The binder covers a patch of the tail completion protein gp17 from Wohlfahrtiimonas chitiniclastica where strands meet neighbouring helices and loops. This surface mixes aromatic and aliphatic side chains with several arginines and a glutamate. The binder is a 115-residue nanobody that reaches it with both its framework and its CDR loops.

Target sequence: MNQLIFNLFYQDDELKKLLTHKGMPQIFSGGLAPLDGALPYVTWQIISKVPTQTMGNQTKNNRSRIQFDIYSSDERQALQIQKLFNQRLERIGYVLRSAGPMREPETKHYRISQDVSFITGDLYE

Starting nanobody: QLQLVESGGGLVQAGGSMRLSCAASRNVSDYIVGWHRQAPGKQRELVAKIFRTRTTYADSVKGRFTISRDNTKNTVYLQMNSLKVEDTAVYYCAALDAERDIFYWGQGTQVTVSS

Co-folded model of the target and the binder:
């Protein structure tokens, strides 16, 4: 999963431009965030992982549902990052729903949250 | 319960064309319908999908494949042109009920592209 998500990032020069800070990709798993508070950044979290096949296949497949959160100090930038990510995500998976931009009351930062479903080859037997 | 049946697969020479059909047991206009493919020993991959009139294609097939639907027949089509040997795979139709987060899968149809 981590390599799939970084491949989306590296396939798009504008995403690299927007989400690189001090030479570091601003894409984090789970509850992690940039230590220096840099914006923008993206987080991802696996919400569910279920088998998609029950019969006859030598290579098993999973359906994974991932929540992406996009954080930015600027609403237009958050929407731009979402658009660029979705152009890639739609080619490999299913964008299920989206919420935001929502302004966080404490920080005044914008957040977009969206779920994406993928078919992957990783499976427990 | 939604059933999907693929048809139209077979043997074709490289450079040729083929059309796959995915017949649904009921109306699928509110589903995201997609074609996936899986070559032996490889991960299943999304090829194309359609929701209403919106279509999306994998980079490897863009410009060569076209997904379409006929809602009067509850059928989704995949027109495959300029076929290459690397297009050889079992092709699966899938329908996603996004509200319930449920995928329905067909049994697949074999496409074999020979040089």
């Amino acid at each position: 999963m981590n390599q799939l998500i970084f491949n989306l990032f590296y396939q798009d020069d504008e995403l690299k431009k927007l989400l690189t800070h001090k030479g570091m990709p601003q894409i984090f798993s789970g509850g992690l965030a940039p230590l220096d508070g840099a914006l923008p950044y993206v987080t991802w979290q696996i919400i569910s992982k279920v088998p998609t096949q029950t019969m006859g296949n030598q290579t098993k497949n999973n359906r994974s549902r991932i929540q992406f959160d996009i954080y930015s100090s600027d609403e237009r930038q958050a929407l731009q990052i979402q658009k660029l990510f979705n152009q890639r995500l739609e080619r490999i998976g299913y964008v299920l729903r989206s919420a935001g931009p929502m302004r966080e009351p404490e920080t005044k930062h914008y957040r977009i949250s969206q779920d994406v479903s993928f078919i992957t080859g990783d499976l427990y037997e | 319960q939604l059933q999907l049946v693929e048809s139209g697969g077979g043997l074709v020479q490289a450079g040729g064309s083929m059309r796959l059909s995915c017949a649904a047991s009921r109306n699928v206009s509110d589903y995201i319908v997609g074609w996936h493919r899986q070559a032996p020993g490889k991960q299943r991959e999304l090829v194309a999908k359609i929701f209403r009139t919106r279509t999306t294609y994998a980079d490897s097939v863009k410009g060569r494949f076209t997904i379409s639907r006929d809602n009067t027949k509850n059928t989704v089509y995949l027109q495959m042109n300029s076929l290459k040997v690397e297009d050889t795979a079992v092709y699966y139709c899938a329908a996603l009920d996004a509200e319930r987060d449920i995928f329905y899968w067909g049994q697949g149809t074999q496409v074999t592209v020979s040089s």

Nothing here is measured in a lab: structures and outcomes alike are computed predictions. Numbering runs sequentially along each chain, without an antibody scheme. Each variant is made from, and compared with, the best design so far, called the template.

## Variant 1

Is G34A+A58S+A98P bad news for binding?

Result: No, good news: predicted binding rises, and this becomes the template. In CDR1, G34 only grazes target Y94, whereas A34 rests against it, although binder L46 loses its own contact with that tyrosine. The added methyl may fill a small gap. Position 58 in CDR2 still just brushes target R91, and P98 in CDR3 gives up a faint contact with target L96. Proline might stiffen the loop, so the gain cannot be assigned to one substitution.

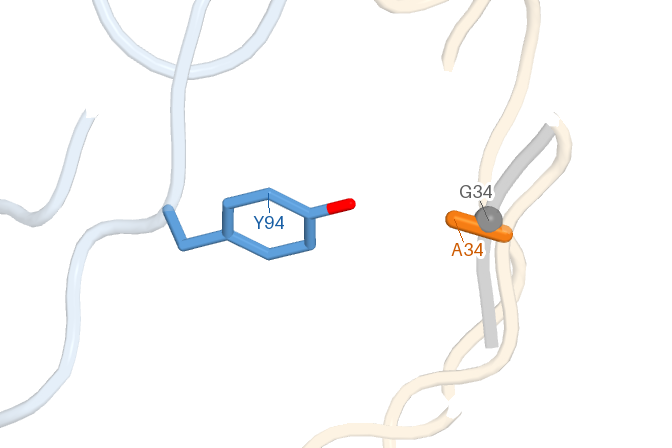
G34A beside target Y94, with the old side chain gray, the new one orange and the target blue. In every panel, a dashed line is a polar contact in that particular model; the text follows the consensus of the predictions, so the two can differ.

## Variant 2

What is the verdict on K49N+S58Q?

Result: Strongly detrimental to predicted binding. In the template, K49 of CDR2 forms a salt bridge with target E90, hydrogen-bonds to the target backbone at E90 and G93, and lies against target Y94. The variant cannot be placed reliably. Asparagine lacks lysine's reach and charge, a likelier cause than the change at the peripheral position 58.

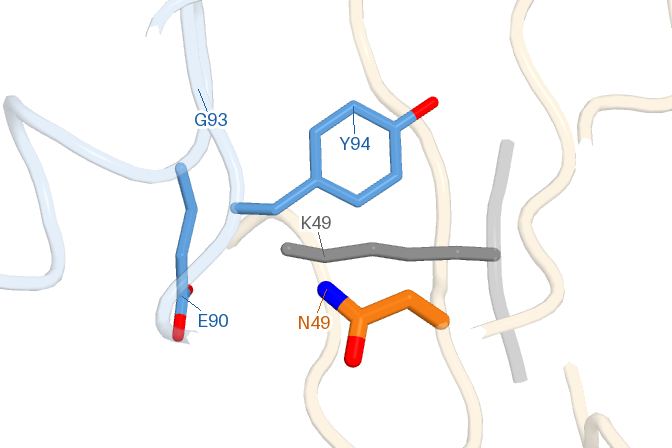
K49N with target E90, G93 and Y94.

## Variant 3

Is I32V+I102V likely to harm binding?

Result: Yes, it is predicted to be harmful. Position 32 in CDR1 still leans on target Y94, and position 102 in CDR3 still skims target R63. Each side chain loses a carbon, which might loosen the fit, but the contacts do not explain the decline.

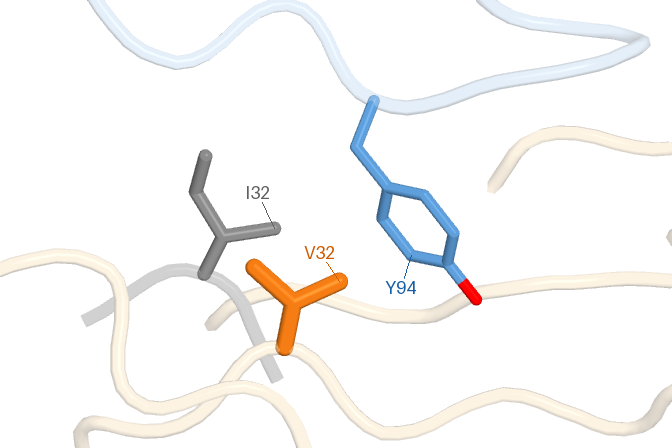
I32V next to target Y94.

## Variant 4

Is this binder improved by D101E+I102L+F103G?

Result: It appears not; predicted binding worsens greatly. In the template's CDR3, D101 forms salt bridges with target R63 and R65, while F103 sits against target R63, Y94 and I119. No dependable binding mode emerges for the variant. Glycine removes the ring and glutamate pushes the charge farther out; either may matter more than the change at 102.

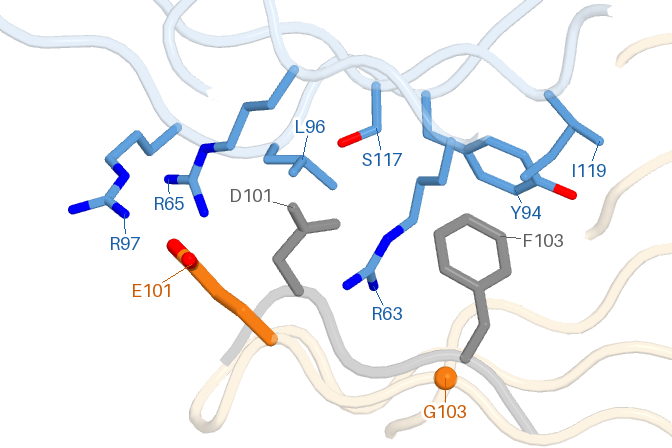
D101E+F103G laid onto the template's pose, with target R63, R65, Y94 and I119.

## Variant 5

Which label fits K49F+R54H+D101Y: beneficial, detrimental or neutral?

Result: Detrimental, by a wide predicted margin. Binder R54 in CDR2 has no lasting target contact, but K49 and D101 both pair with opposite charges. Uncharged aromatic rings cannot make those salt bridges, which plausibly explains why the variant's position on the target is uncertain.

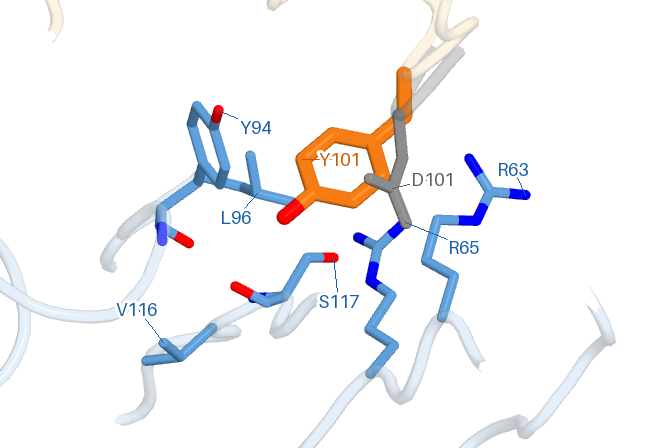
D101Y overlaid on the template's pose, near target R63, R65, L96 and S117.

## Variant 6

Where does A34R+T56S+S58T stand relative to the template?

Result: Far behind in predicted binding. The modelled complex is too uncertain to show new contacts. Arginine may be too bulky for the space binder A34 occupies beside target Y94. In CDR2, T56S also trims a residue that rests on target E90 and R91, so the cause remains open.

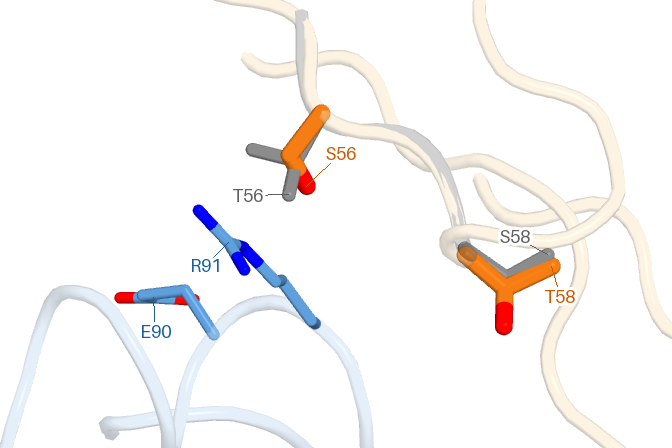
T56S+S58T placed in the template's pose, beside target E90 and R91.

## Variant 7

Is V28S+S29D+L96M bad news for binding?

Result: No, predicted binding rises, and all three substitutions enter the template. In CDR3, binder L96 contacts target Y94, while M96 also reaches target L96, perhaps because methionine is longer and more flexible. Framework W105 gains a hydrogen bond to target T52, though binder K49 loses its packing against target E90 and binder D101 its backbone hydrogen bond to target R63. CDR1 positions 28 and 29 make no persistent contact before or after, but could contribute indirectly.

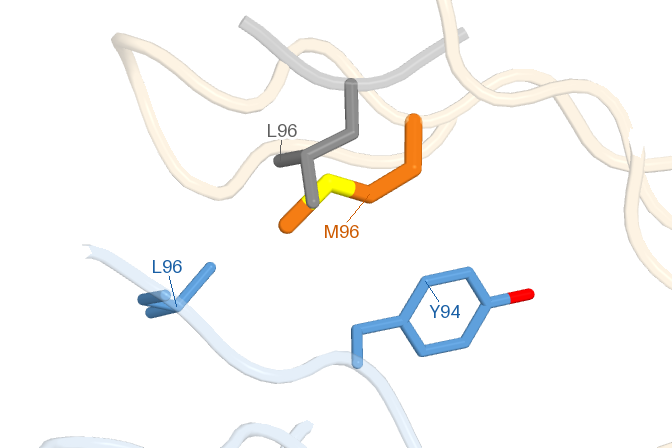
Binder L96M with target Y94 and L96.

## Variant 8

What is the verdict on I32V+K49Y+F103V?

Result: Highly detrimental in the prediction. All three original residues lie against target Y94, and the variant finds no convincing placement. The two valines probably leave that ring less well covered, while tyrosine cannot replace the lysine's charge pairing with target E90.

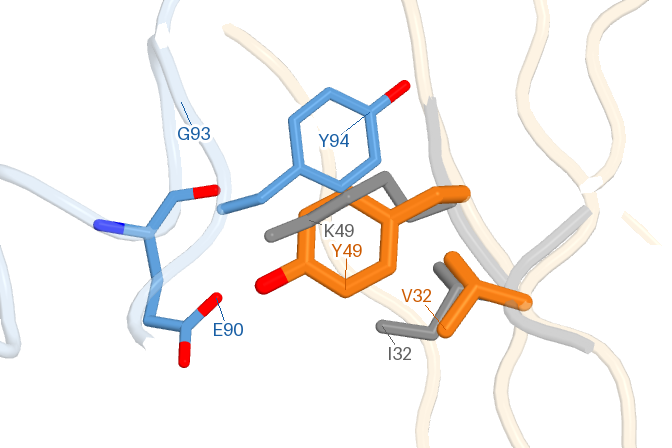
I32V+K49Y laid onto the template's pose, with target E90, G93 and Y94.

## Variant 9

Is Y57V+D101N likely to harm binding?

Result: Yes, the predicted harm is large. Binder N101 makes a backbone hydrogen bond to target R63 and touches target L96, but the salt bridges to target R63 and R65 and the hydrogen bond to target S117 disappear. Asparagine is about the size of aspartate, which points to charge as the missing ingredient. Y57V in CDR2 could contribute, although its light contact with target R91 persists. Elsewhere, binder W105 loses its hydrogen bond to target T52, and binder Q43 gains contact with target G121.

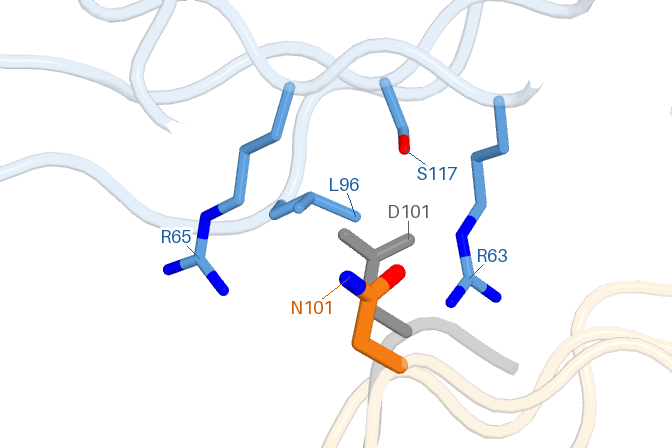
D101N among target R63, R65, L96 and S117.

## Variant 10

Is this binder improved by I32L+K49A+D101N?

Result: It appears not; expected binding falls steeply. No reliable complex is predicted. The likely reason is that the binder loses its charged partners for target E90, R63 and R65 at once, though leucine may also fit differently against target Y94.

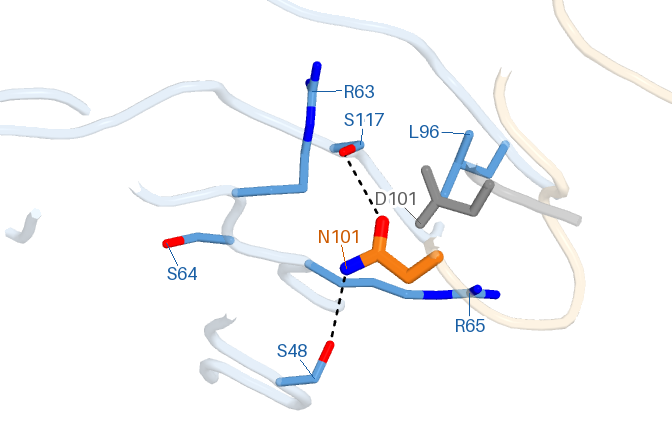
D101N with nearby target residues including R63, R65, L96 and S117.

## Variant 11

Which label fits I32L+K49R+Y57N: beneficial, detrimental or neutral?

Result: Detrimental, with much weaker predicted binding. Arginine keeps the positive charge, yet the binder's placement becomes doubtful. Its broad, flat tip may not suit the target backbone at E90 and G93 as lysine's compact amine does, but the other two substitutions prevent a clean comparison.

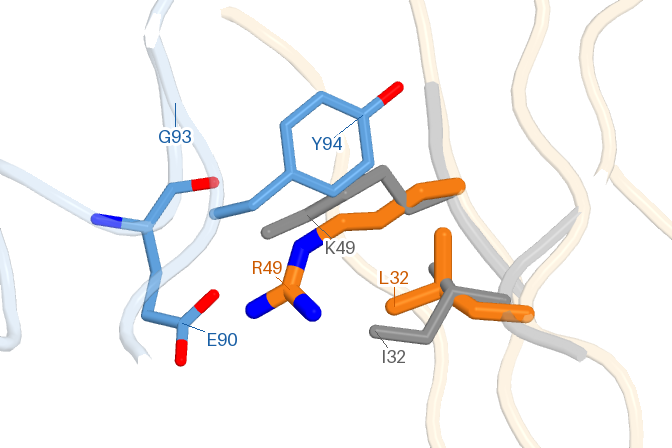
I32L+K49R overlaid on the template's pose, near target E90, G93 and Y94.

## Variant 12

Where does Y57L+D101S+F103L stand relative to the template?

Result: Far behind in computed binding. The variant has no trustworthy arrangement on the target. Serine offers no charge to target R63 and R65, and leucine, though hydrophobic, may not reproduce phenylalanine's broad contact with target R63, Y94 and I119. The share due to Y57L is unknown.

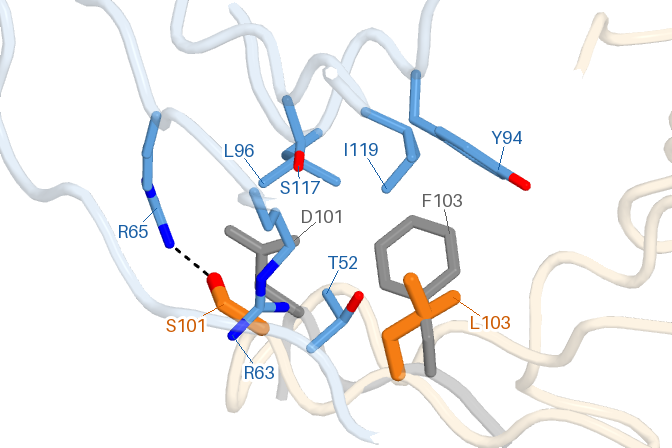
D101S+F103L with target R63, R65, Y94, S117 and I119.

## Variant 13

Is R54F+M96D+F103Y bad news for binding?

Result: Yes, predicted binding suffers badly. The new contacts cannot be read with confidence. Aspartate puts a charge where methionine meets target Y94 and L96, and shielding it from water there is probably costly. The added hydroxyl at binder position 103 may also fit poorly, while R54 has no stable contact to lose.

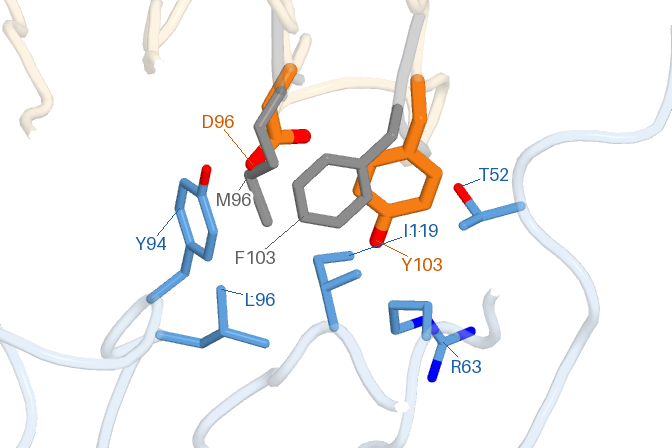
M96D+F103Y placed in the template's pose, beside target R63, Y94, L96 and I119.

## Variant 14

What is the verdict on Y57D+P98V+D101Q?

Result: Strongly detrimental to modelled binding. Like asparagine earlier, binder Q101 makes a backbone hydrogen bond to target R63 and meets target L96, but loses the salt bridges and the bond to target S117. Binder D57 stays marginal at target R91, V98 loses a glancing contact with target L96, and binder K49 regains packing against target E90. Lost charge at 101 again seems the best explanation, though both variants also replace Y57.

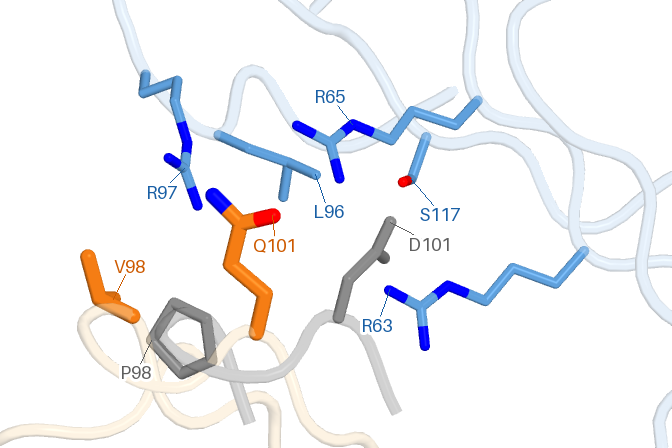
P98V+D101Q with target R63, R65, L96, R97 and S117.

## Variant 15

Is M96L+I102Y likely to harm binding?

Result: No, it is predicted to be beneficial, and it becomes the template. The restored leucine contacts both target Y94 and target L96, so methionine is not needed for that reach. Binder K49 again packs against target E90. Position 102 has no sustained target contact with either side chain. Tyrosine might support the shape of CDR3, but the contacts leave the gain largely unexplained.

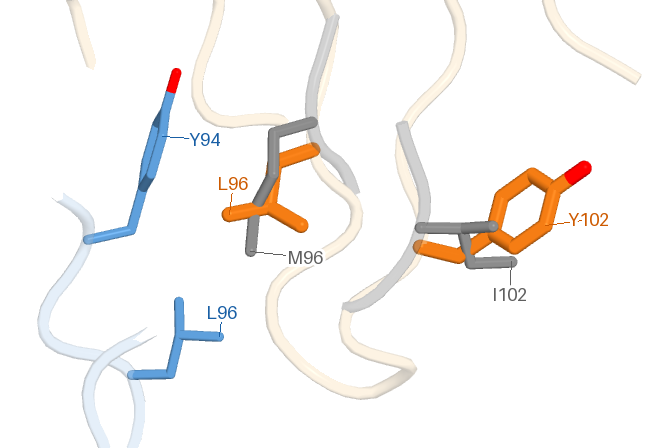
Binder M96L+I102Y with target Y94 and L96.

## Variant 16

Is this binder improved by I32W+S58E+D101Y?

Result: It appears not; predicted binding drops sharply. The variant has no well-defined placement. Tryptophan may crowd target Y94, and tyrosine removes the charge facing target R63 and R65. Any attraction between binder E58 and target R91 seems insufficient to compensate.

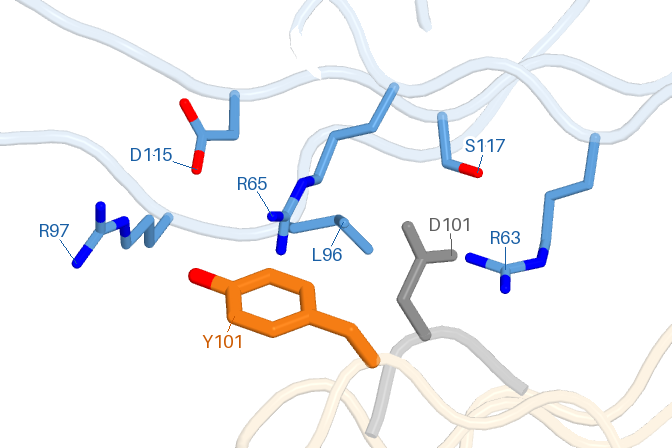
D101Y among target R63, R65, L96 and S117.

## What this target wants

The best design is variant 15, predicted to bind far better than the start, with a confidently modelled interface. It carries V28S+S29D+G34A+A58S+A98P+I102Y.

Final nanobody: QLQLVESGGGLVQAGGSMRLSCAASRNSDDYIVAWHRQAPGKQRELVAKIFRTRTTYSDSVKGRFTISRDNTKNTVYLQMNSLKVEDTAVYYCAALDPERDYFYWGQGTQVTVSS

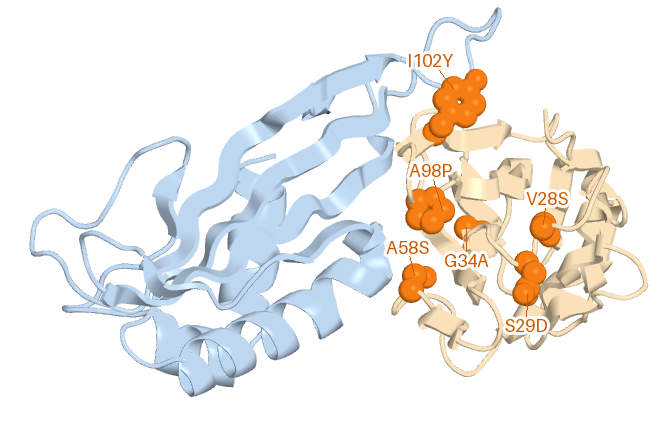
The whole final complex, with the target pale blue, the binder pale orange and side chains that differ from the start as orange spheres.

The predictions favor a close hydrophobic fit around target Y94, supplied by binder I32, a small A34, leucine or methionine at 96, and F103. The framework adds to it: binder H36 hydrogen-bonds to that tyrosine, binder L46 covers target I92 and G93, and binder W105 meets target T52, Q53 and I119.

Around this core, they favor complementary charges: lysine at binder 49 for target E90 and the nearby backbone, and aspartate at binder 101 for target R63, R65 and S117. Binder D59 also pairs with target R91, though it is never varied.

The predictions argue against neutralizing binder 101, replacing K49 or F103 even with similar residues, reshaping I32, or putting bulk at 34 or charge at 96. Because every variant combines substitutions, these preferences are inferences. The predicted gains come from keeping the salt bridges and F103 while making modest changes beside target Y94 and at loop positions with little direct contact.